# Side-chain changes in a minibinder against a Paenibacillus protein

The target was the group-specific protein from Paenibacillus.

Target sequence: MFHPTIFDNLKVALENIIYDLDNLDSQVLVTGREDILNMADMSRSISIMFEPVPAEGISAEVCLQASLKDLAAELLETPGEEPGCHLTLRFYIQICEEKQTCSAIEKLLYDIWNLHLPPVQILSHHFGDAPGIVNNKIEIAFPQQINENNMSDLPDMVEHMLITIKKLAPFSKA

Starting binder sequence: MSKKEILEKLLKNRDKIEKFVAEFKDKGVSREKIASGIIAFYMVIEVGSEYMSDEELEEEALRWFIRVVSQ

Co-folded model of the target and the binder:
């Protein structure tokens, strides 16, 4: 019986790339990992959170998700269908609460990632926080799914994430 | 748990799964829905193996197979 492999192979590749940056090169520190089966919709996801060494006040996240629909399509091997995984990248940074800061970040992300759609920036703070500084959760969701044909692109993707962290660092208020 | 070990548990439960598949096909349930159920079985085995005995795990996986196909 054939079984799904796309998610598992991409997960292992991401783990190897990022954990090697931690274990062998000491360029990053892995700060979190979530490997989840969402029982509500039977989707699978892996998230790896990391930050640069030395610290820059910025955390990064790679999130890979497989839907039940795509996993089933892989099992069926239907001709013409190309099942895959959704890839989302996130960056967590404290910034000045200014319109110009978010606009500058948006332009920087367009330049690094050649994006056609604006990245999502979610600004938040806790009740009682000092005014003028906010948490910015930056999301880059790739509309095109990835599969094992994209395996060789993953090291460059992670390198671009490290570049993004360096270019975001001047905005950090941490 | 390895993919091989998960496939071994699928094979162990093959007769039960095939019986349910035949019943669902007779009721007109789509290939896509049945495939979704098989994936649910696989995923429950993979994730649940750290929390349940093998017998509990296989029973739970069969329940999720049926639930997904029946929805």
């Amino acid at each position: 019986m054939f079984h799904p492999t796309i998610f598992d192979n991409l997960k292992v590749a991401l783990e190897n790339i990022i954990y090697d940056l931690d274990n062998l090169d000491s360029q990053v520190l892995v700060t979190g990992r979530e490997d989840i089966l969402n029982m509500a919709d039977m989707s699978r996801s892996i998230s790896i959170m990391f930050e640069p060494v030395p610290a820059e006040g910025i955390s990064a996240e790679v999130c890979l998700q497989a839907s039940l629909k795509d996993l089933a399509a892989e099992l069926l091997e239907t001709p013409g269908e190309e099942p895959g995984c959704h890839l989302t990248l996130r960056f967590y940074i404290q910034i000045c609460e200014e319109k110009q800061t978010c606009s500058a970040i948006e332009k920087l992300l367009y330049d690094i990632w050649n994006l056609h759609l604006p990245p999502v920036q979610i600004l938040s703070h806790h009740f009682g926080d000092a005014p003028g500084i906010v948490n910015n959760k930056i999301e880059i969701a790739f509309p095109q799914q990835i599969n094992e044909n994209n395996m060789s692109d993953l090291p460059d993707m992670v390198e671009h994430m490290l570049i993004t962290i360096k270019k975001l660092a001047p905005f950090s208020k941490a | 748990m390895s993919k091989k070990e998960i496939l071994e548990k699928l094979l162990k439960n093959r007769d039960k799964i095939e019986k349910f598949v035949a019943e669902f096909k007779d009721k007109g349930v789509s290939r896509e829905k049945i495939a979704s159920g098989i994936i649910a079985f696989y995923m429950v085995i993979e994730v649940g193996s750290e929390y349940m005995s093998d017998e509990e795990l296989e029973e739970e996986a069969l329940r999720w197979f049926i639930r997904v196909v029946s929805q």

All structures and outcomes described here were computed, and none was measured in an experiment.

## Trial 1: M43L

With M43L, the binder was predicted to hold the target more firmly. On the binder's second helix, M43 had rested against target L37, R44 and L71. Leucine kept these partners and also reached target M42, suggesting that its compact, branched shape suited this largely nonpolar site. The variant became the incumbent, the design on which the next change was made.

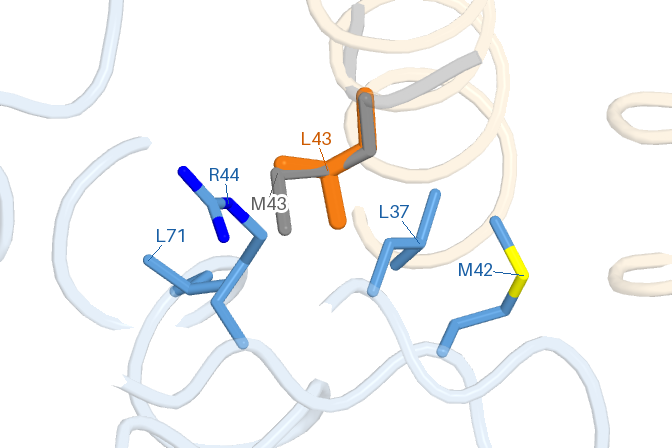
M43L is shown with the old side chain in gray, the new one in orange, and target L37, M42, R44 and L71 in blue. Only one of the repeated predictions is pictured each time, with dashes for its possible hydrogen bonds; some don't hold up in repeat predictions, and the text doesn't count them.

## Trial 2: I39V

After I39V, the binder showed a gain in computed affinity over the incumbent, and the change was kept. At this second-helix position, both side chains nestled among target P4, L68, L71, A72 and L75. Elsewhere, binder R31 gained a hydrogen bond to the backbone of target L76, while binder A35 left target A72. The smaller valine may have let the helix settle differently.

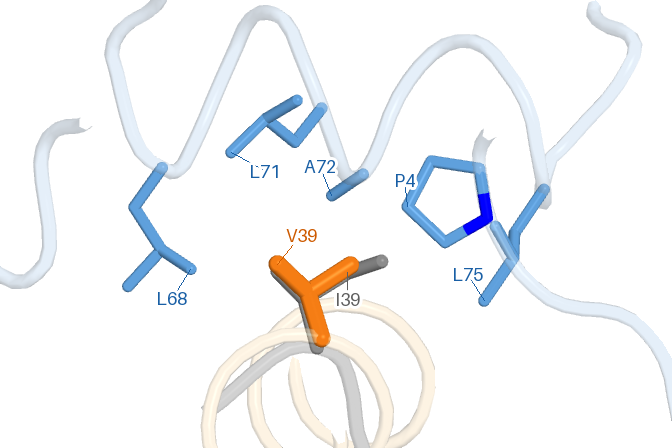
I39V is shown among target P4, L68, L71, A72 and L75.

## Trial 3: S36E/V47A

Given S36E/V47A, the binder was expected to bind the target better, and both second-helix changes were carried forward. Binder S36 had met only target L68, whereas the longer glutamate extended to A72. Alanine at binder position 47 kept valine's contact with target L37 but gave up R44. The added reach may have helped, although neither change was tested alone.

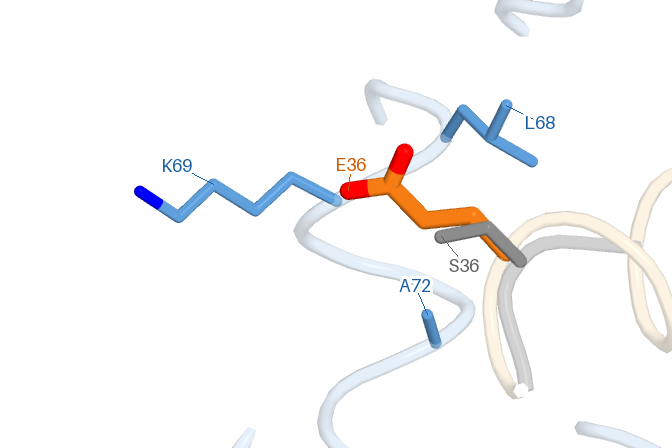
S36E is shown beside target L68, K69 and A72.

## Trial 4: Y42L/G48L

In the case of Y42L/G48L, predicted binding improved, making this the incumbent. On the second helix, binder Y42 had lain against target H3 and P4, and leucine retained only H3. Binder L48 grazed target M39, where glycine had made no lasting contact. Binder K3 and I6 also came to rest on target H3, while binder A47 lost target L37. A closer fit around the target's N-terminal loop was a plausible cause.

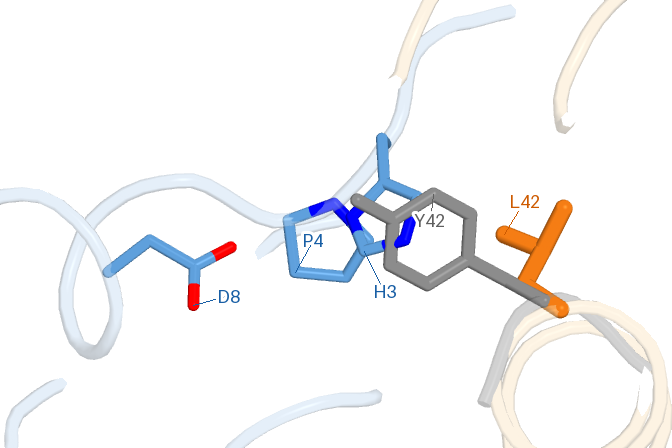
Y42L is shown near target H3, P4 and D8.

## Trial 5: K4E/D54P

With K4E/D54P, the modelled binder held the target less firmly, and the incumbent stood. Neither position, on the first and third helices respectively, engaged the target steadily before or after. Nevertheless, binder K3, I6 and L7 all parted from target H3. The effect was presumably indirect, arising from the charge reversal or from proline's constraint on the backbone.

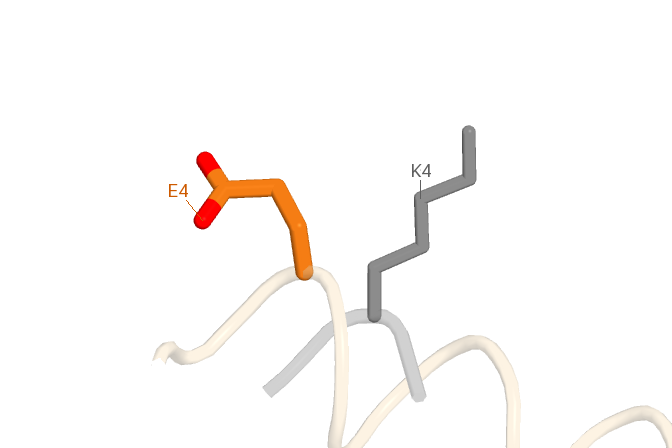
K4E is shown with no target residue close enough to be drawn.

## Trial 6: A35L/A40E/L43A

After A35L/A40E/L43A, the binder showed a large loss in predicted affinity, and the changes were discarded. Along the incumbent's second helix, A35 had touched target L76, A40 had faced target M42, and L43 had met target L37, M42 and R44. The variant could not be placed reliably, so its contacts were unknown. Crowding at position 35, a charge against methionine at 40 and a cavity at 43 were all possible causes.

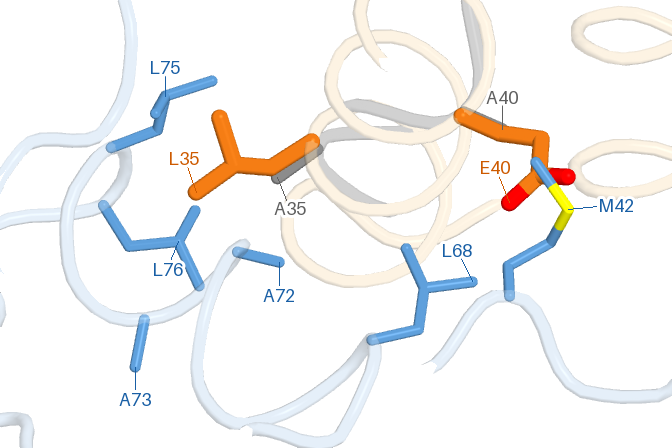
A35L and A40E are shown with the variant laid onto the earlier design's pose, near target M42, L68, A72, L75 and L76.

## Trial 7: K16L/W64H

Given K16L/W64H, the binder was expected to bind the target worse, and the pair was dropped. First-helix position 16 had no stable target partner in either form. On the third helix, W64 had covered target M39 and M42, but the smaller histidine reached only M39. Binder R67 gained hydrogen bonds to the backbone of target M39 and A40, while binder K3 lost target H3 and its salt bridge to target D8. These losses may have outweighed the new bonds, but could not be assigned to one change.

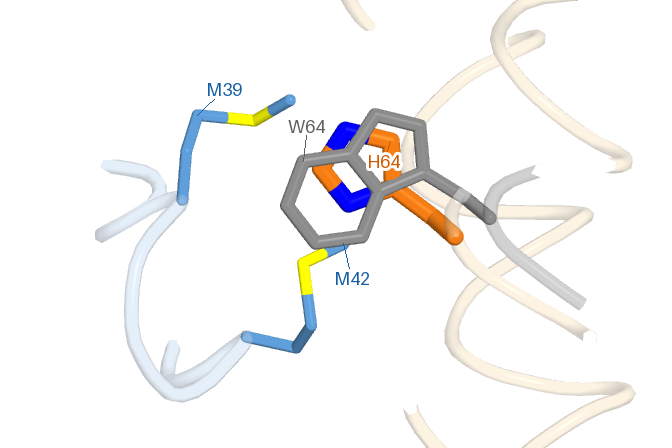
W64H is shown beside target M39 and M42.

## Trial 8: R31W

As for R31W, computed binding suffered, so arginine stayed. This second-helix residue had leaned on target L76, which tryptophan only brushed, although binder A35 picked up target A72. A rigid ring probably followed the target helix less readily than the flexible stem of arginine.

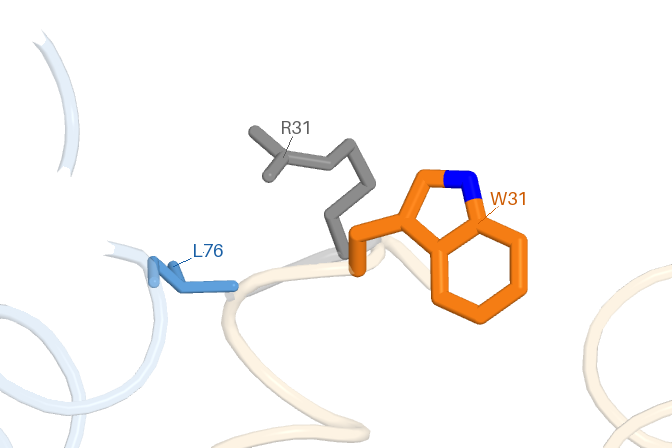
R31W is shown next to target L76.

## Trial 9: E36A/L43V

With E36A/L43V, the binder was predicted to hold the target far less firmly, and the incumbent remained. Binder E36 had spanned target L68, K69 and A72, and binder L43 had sat against target L37, M42 and R44. No dependable arrangement emerged for the variant. Shortening both side chains may have removed too much of the second helix's contact surface.

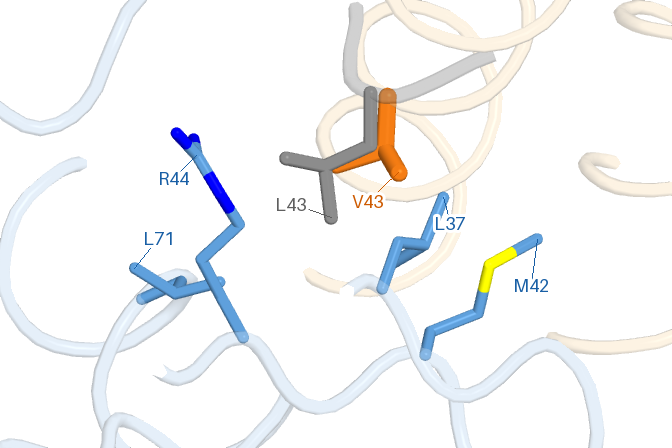
L43V is shown with target L37, M42, R44 and L71.

## Trial 10: E36L

After E36L, the binder showed a steep fall in computed affinity, and glutamate was retained. Leucine still met target L68 and A72 but no longer K69. Binder I6 and L42 also lost target H3, while binder A35 and A47 gained target L75 and L37 respectively. This single change suggested that nonpolar bulk was insufficient here. Glutamate's negative charge probably suited the neighboring target lysine, although no salt bridge was modelled.

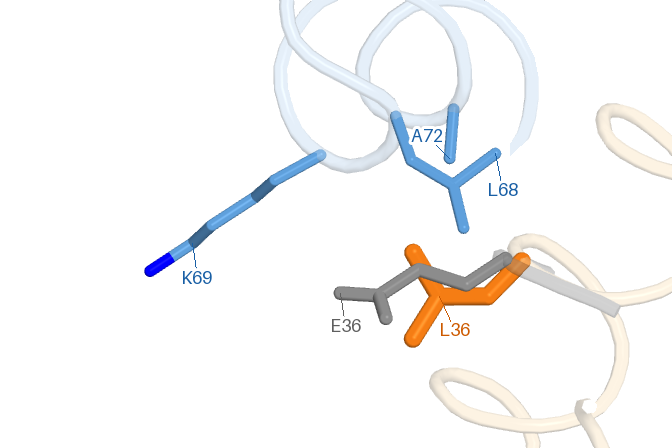
E36L is shown against target L68, K69 and A72.

## Trial 11: L42Y/L43M/E46M

Given L42Y/L43M/E46M, the binder was expected to bind worse, and none of the changes was adopted. The restored Y42 kept target H3, and the restored M43 added target L71 to leucine's partners. Methionine at second-helix position 46 removed a negative charge near target D8, but forfeited the salt bridge to target R44 and found no steady partner. Binder V39 gained target P4, while binder K3 lost target H3 and D8. Both the lost charge pairs and the reversal of the favorable M43L could have contributed.

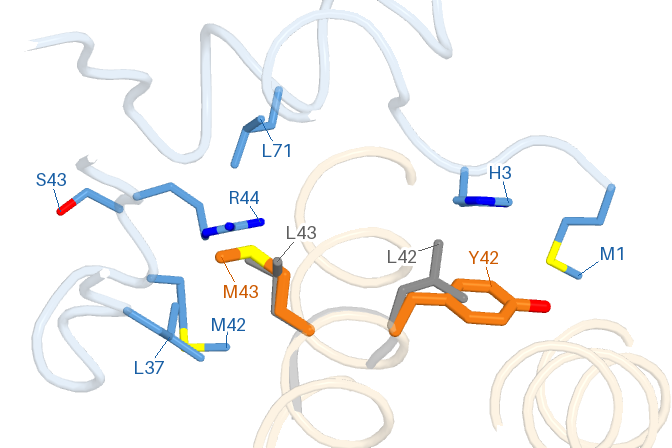
L43M and L42Y are shown with target residues including H3, L37, M42, R44 and L71.

## Trial 12: E32G/E36R/L43I

In the case of E32G/E36R/L43I, predicted binding suffered severely, and the set was rejected. On the second helix, G32 scarcely reached target L76, against which glutamate had rested. Binder R36 preserved the contacts with target L68, K69 and A72, but set a positive charge beside the lysine. Binder I43 kept target L37 and M42 but lost R44. Binder E46 also lost its salt bridge to that arginine, and binder K3 its packing against target D8. Repulsion, poorer fit and glycine's tendency to loosen helices were all plausible causes.

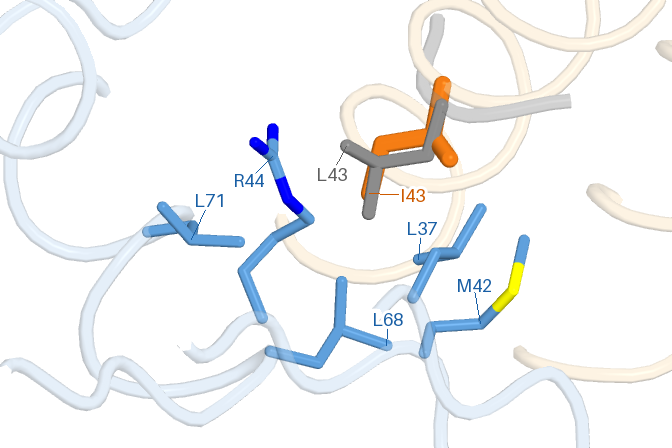
L43I is shown among target L37, M42, R44, L68 and L71.

## Trial 13: L11R/W64H/V69I

With L11R/W64H/V69I, the modelled binder held the target more firmly and became the incumbent. Positions 11 and 69, on the first and third helices, made no persistent target contact before or after. This time H64 preserved tryptophan's contacts with both target M39 and M42. Binder I38 gained target M1, binder V44 gained target M42, and binder R67 formed a hydrogen bond to the backbone of target M39. The contrast with trial 7 suggested that the accompanying changes mattered, so histidine alone could not be credited.

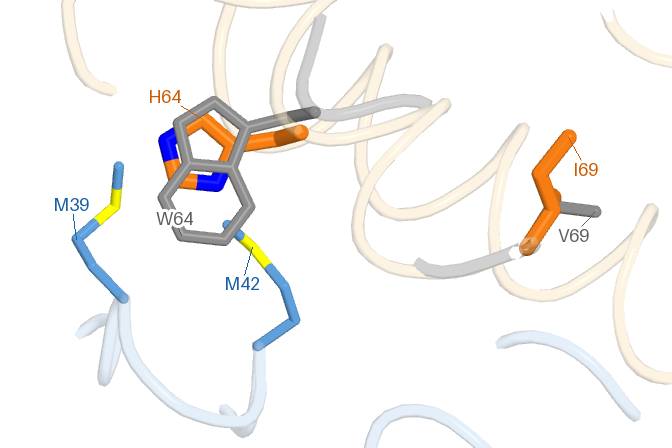
W64H and V69I are shown with target M39 and M42.

## Trial 14: K3T/V39K/L43K

After K3T/V39K/L43K, the binder showed a large loss in predicted affinity, leaving the incumbent in place. First-helix K3 had touched target H3 and T5 and paired with target D8. Binder V39 had been surrounded by target P4, L68, L71, A72 and L75, and binder L43 had met target L37 and R44. The variant's placement was too uncertain to give contacts. Lysines would presumably be costly to bury at these sites, and threonine could not supply the salt bridge.

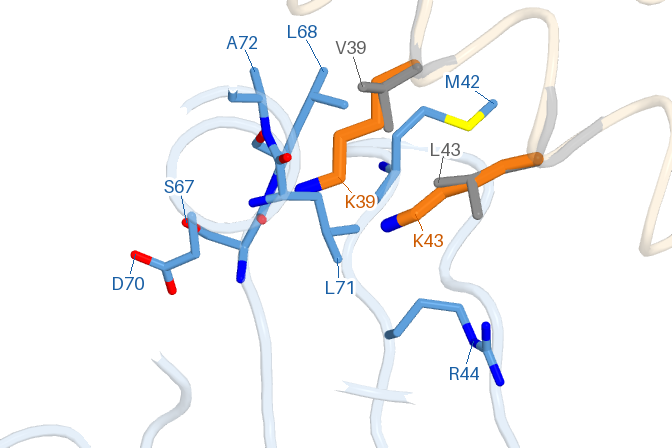
V39K and L43K are shown with the variant superimposed on the earlier design's pose, near target M42, R44, L68, L71 and A72.

## Trial 15: I38T

Given I38T, the binder was expected to bind less well, and isoleucine was kept. From the second helix, I38 had bridged target M1 and L75, whereas threonine reached only L75. Binder R14 took up contact with target M1, but binder K3 and I6 left target H3, and the salt bridge to target D8 broke. The smaller, more polar threonine seemed less able to span these hydrophobic partners.

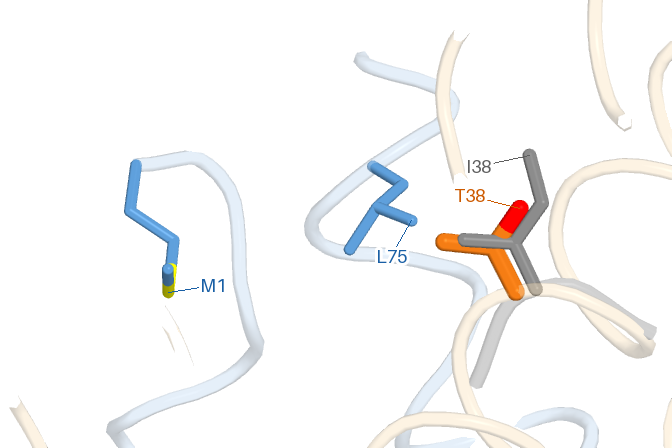
I38T is shown with target M1 and L75.

## Trial 16: R31K/V39K/L42Q

As for R31K/V39K/L42Q, computed binding suffered greatly, and the variant was set aside. Binder K31 skimmed target L76, as arginine had in the incumbent. Binder K39 retained target L68, L71 and A72 but lost P4 and L75, and position 42 shifted from target H3 to F2. Binder K3 and I6 also lost target H3, while binder A35 and L43 gained target L75 and M42 respectively. A charge in valine's nonpolar site was a likely cause, consistent with trial 14 but not isolated.

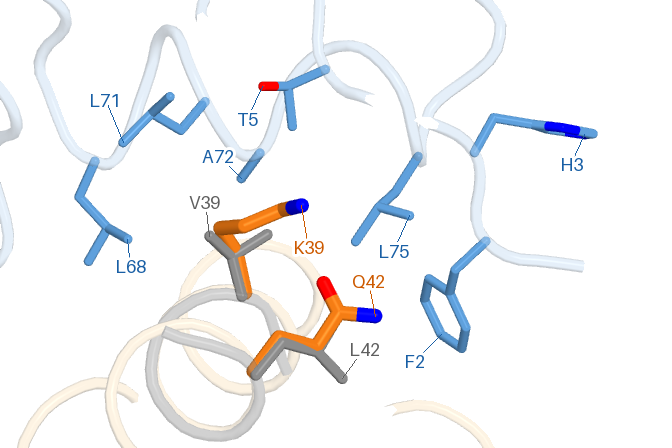
V39K and L42Q are shown with target residues including F2, H3, L68, L71, A72 and L75.

## Trial 17: L43F

With L43F, the binder was predicted to hold the target much less firmly, so leucine stayed. Phenylalanine kept target L37 and R44 and added P4 and L71. Binder R14 gained a salt bridge to target E77, and binder A35 touched target A72. However, binder K3 and I6 lost target H3, and K3 no longer paired with target D8. Despite its wider reach, the ring may have been too bulky to let the rest of the interface seat properly.

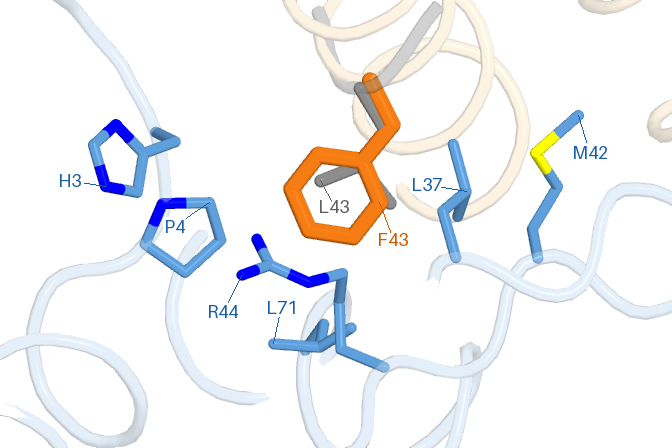
L43F is shown among target H3, P4, L37, M42, R44 and L71.

## The design carrying L11R/S36E/I39V/Y42L/M43L/V47A/G48L/W64H/V69I

The best design overall came from trial 13. It was predicted to bind far better than the starting design, and its interface was modelled with confidence.

Final binder sequence: MSKKEILEKLRKNRDKIEKFVAEFKDKGVSREKIAEGIVAFLLVIEALSEYMSDEELEEEALRHFIRVISQ

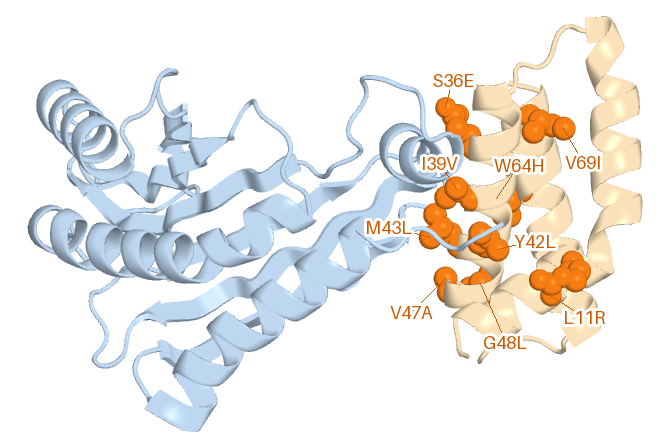
The whole final complex is shown with the target in pale blue, the binder in pale orange, and the side chains that differ from the start as orange spheres.

## What the predictions favored

The predictions favored a second helix bearing hydrophobic side chains of closely matched size. Valine at binder position 39 suited target P4, L68, L71, A72 and L75. Leucine at 43, against target L37 and R44, outperformed methionine and phenylalanine, and isoleucine at 38 spanned target M1 and L75 better than threonine. Single changes supported each of these preferences, as well as glutamate over leucine at 36, beside target K69, and arginine over tryptophan at 31.

Evidence for the surrounding contacts was less direct. The best design paired binder K3 with target D8 and binder E46 with target R44, and gathered binder K3, I6 and L42 around target H3, where many weaker variants lost contact. On the third helix, binder H64 covered target M39 and M42, as tryptophan also could, while binder R67 bonded to the backbone of target M39 and A40.

The predictions disfavored combinations containing lysine at binder position 39, alanine or arginine at 36, or alanine, valine, isoleucine or lysine at 43, although none of these was tested alone. Added hydrophobic bulk was no dependable route to higher predicted affinity. The favored binder had a compact nonpolar center with complementary charges around it, and kept its hold on the target's N-terminal loop.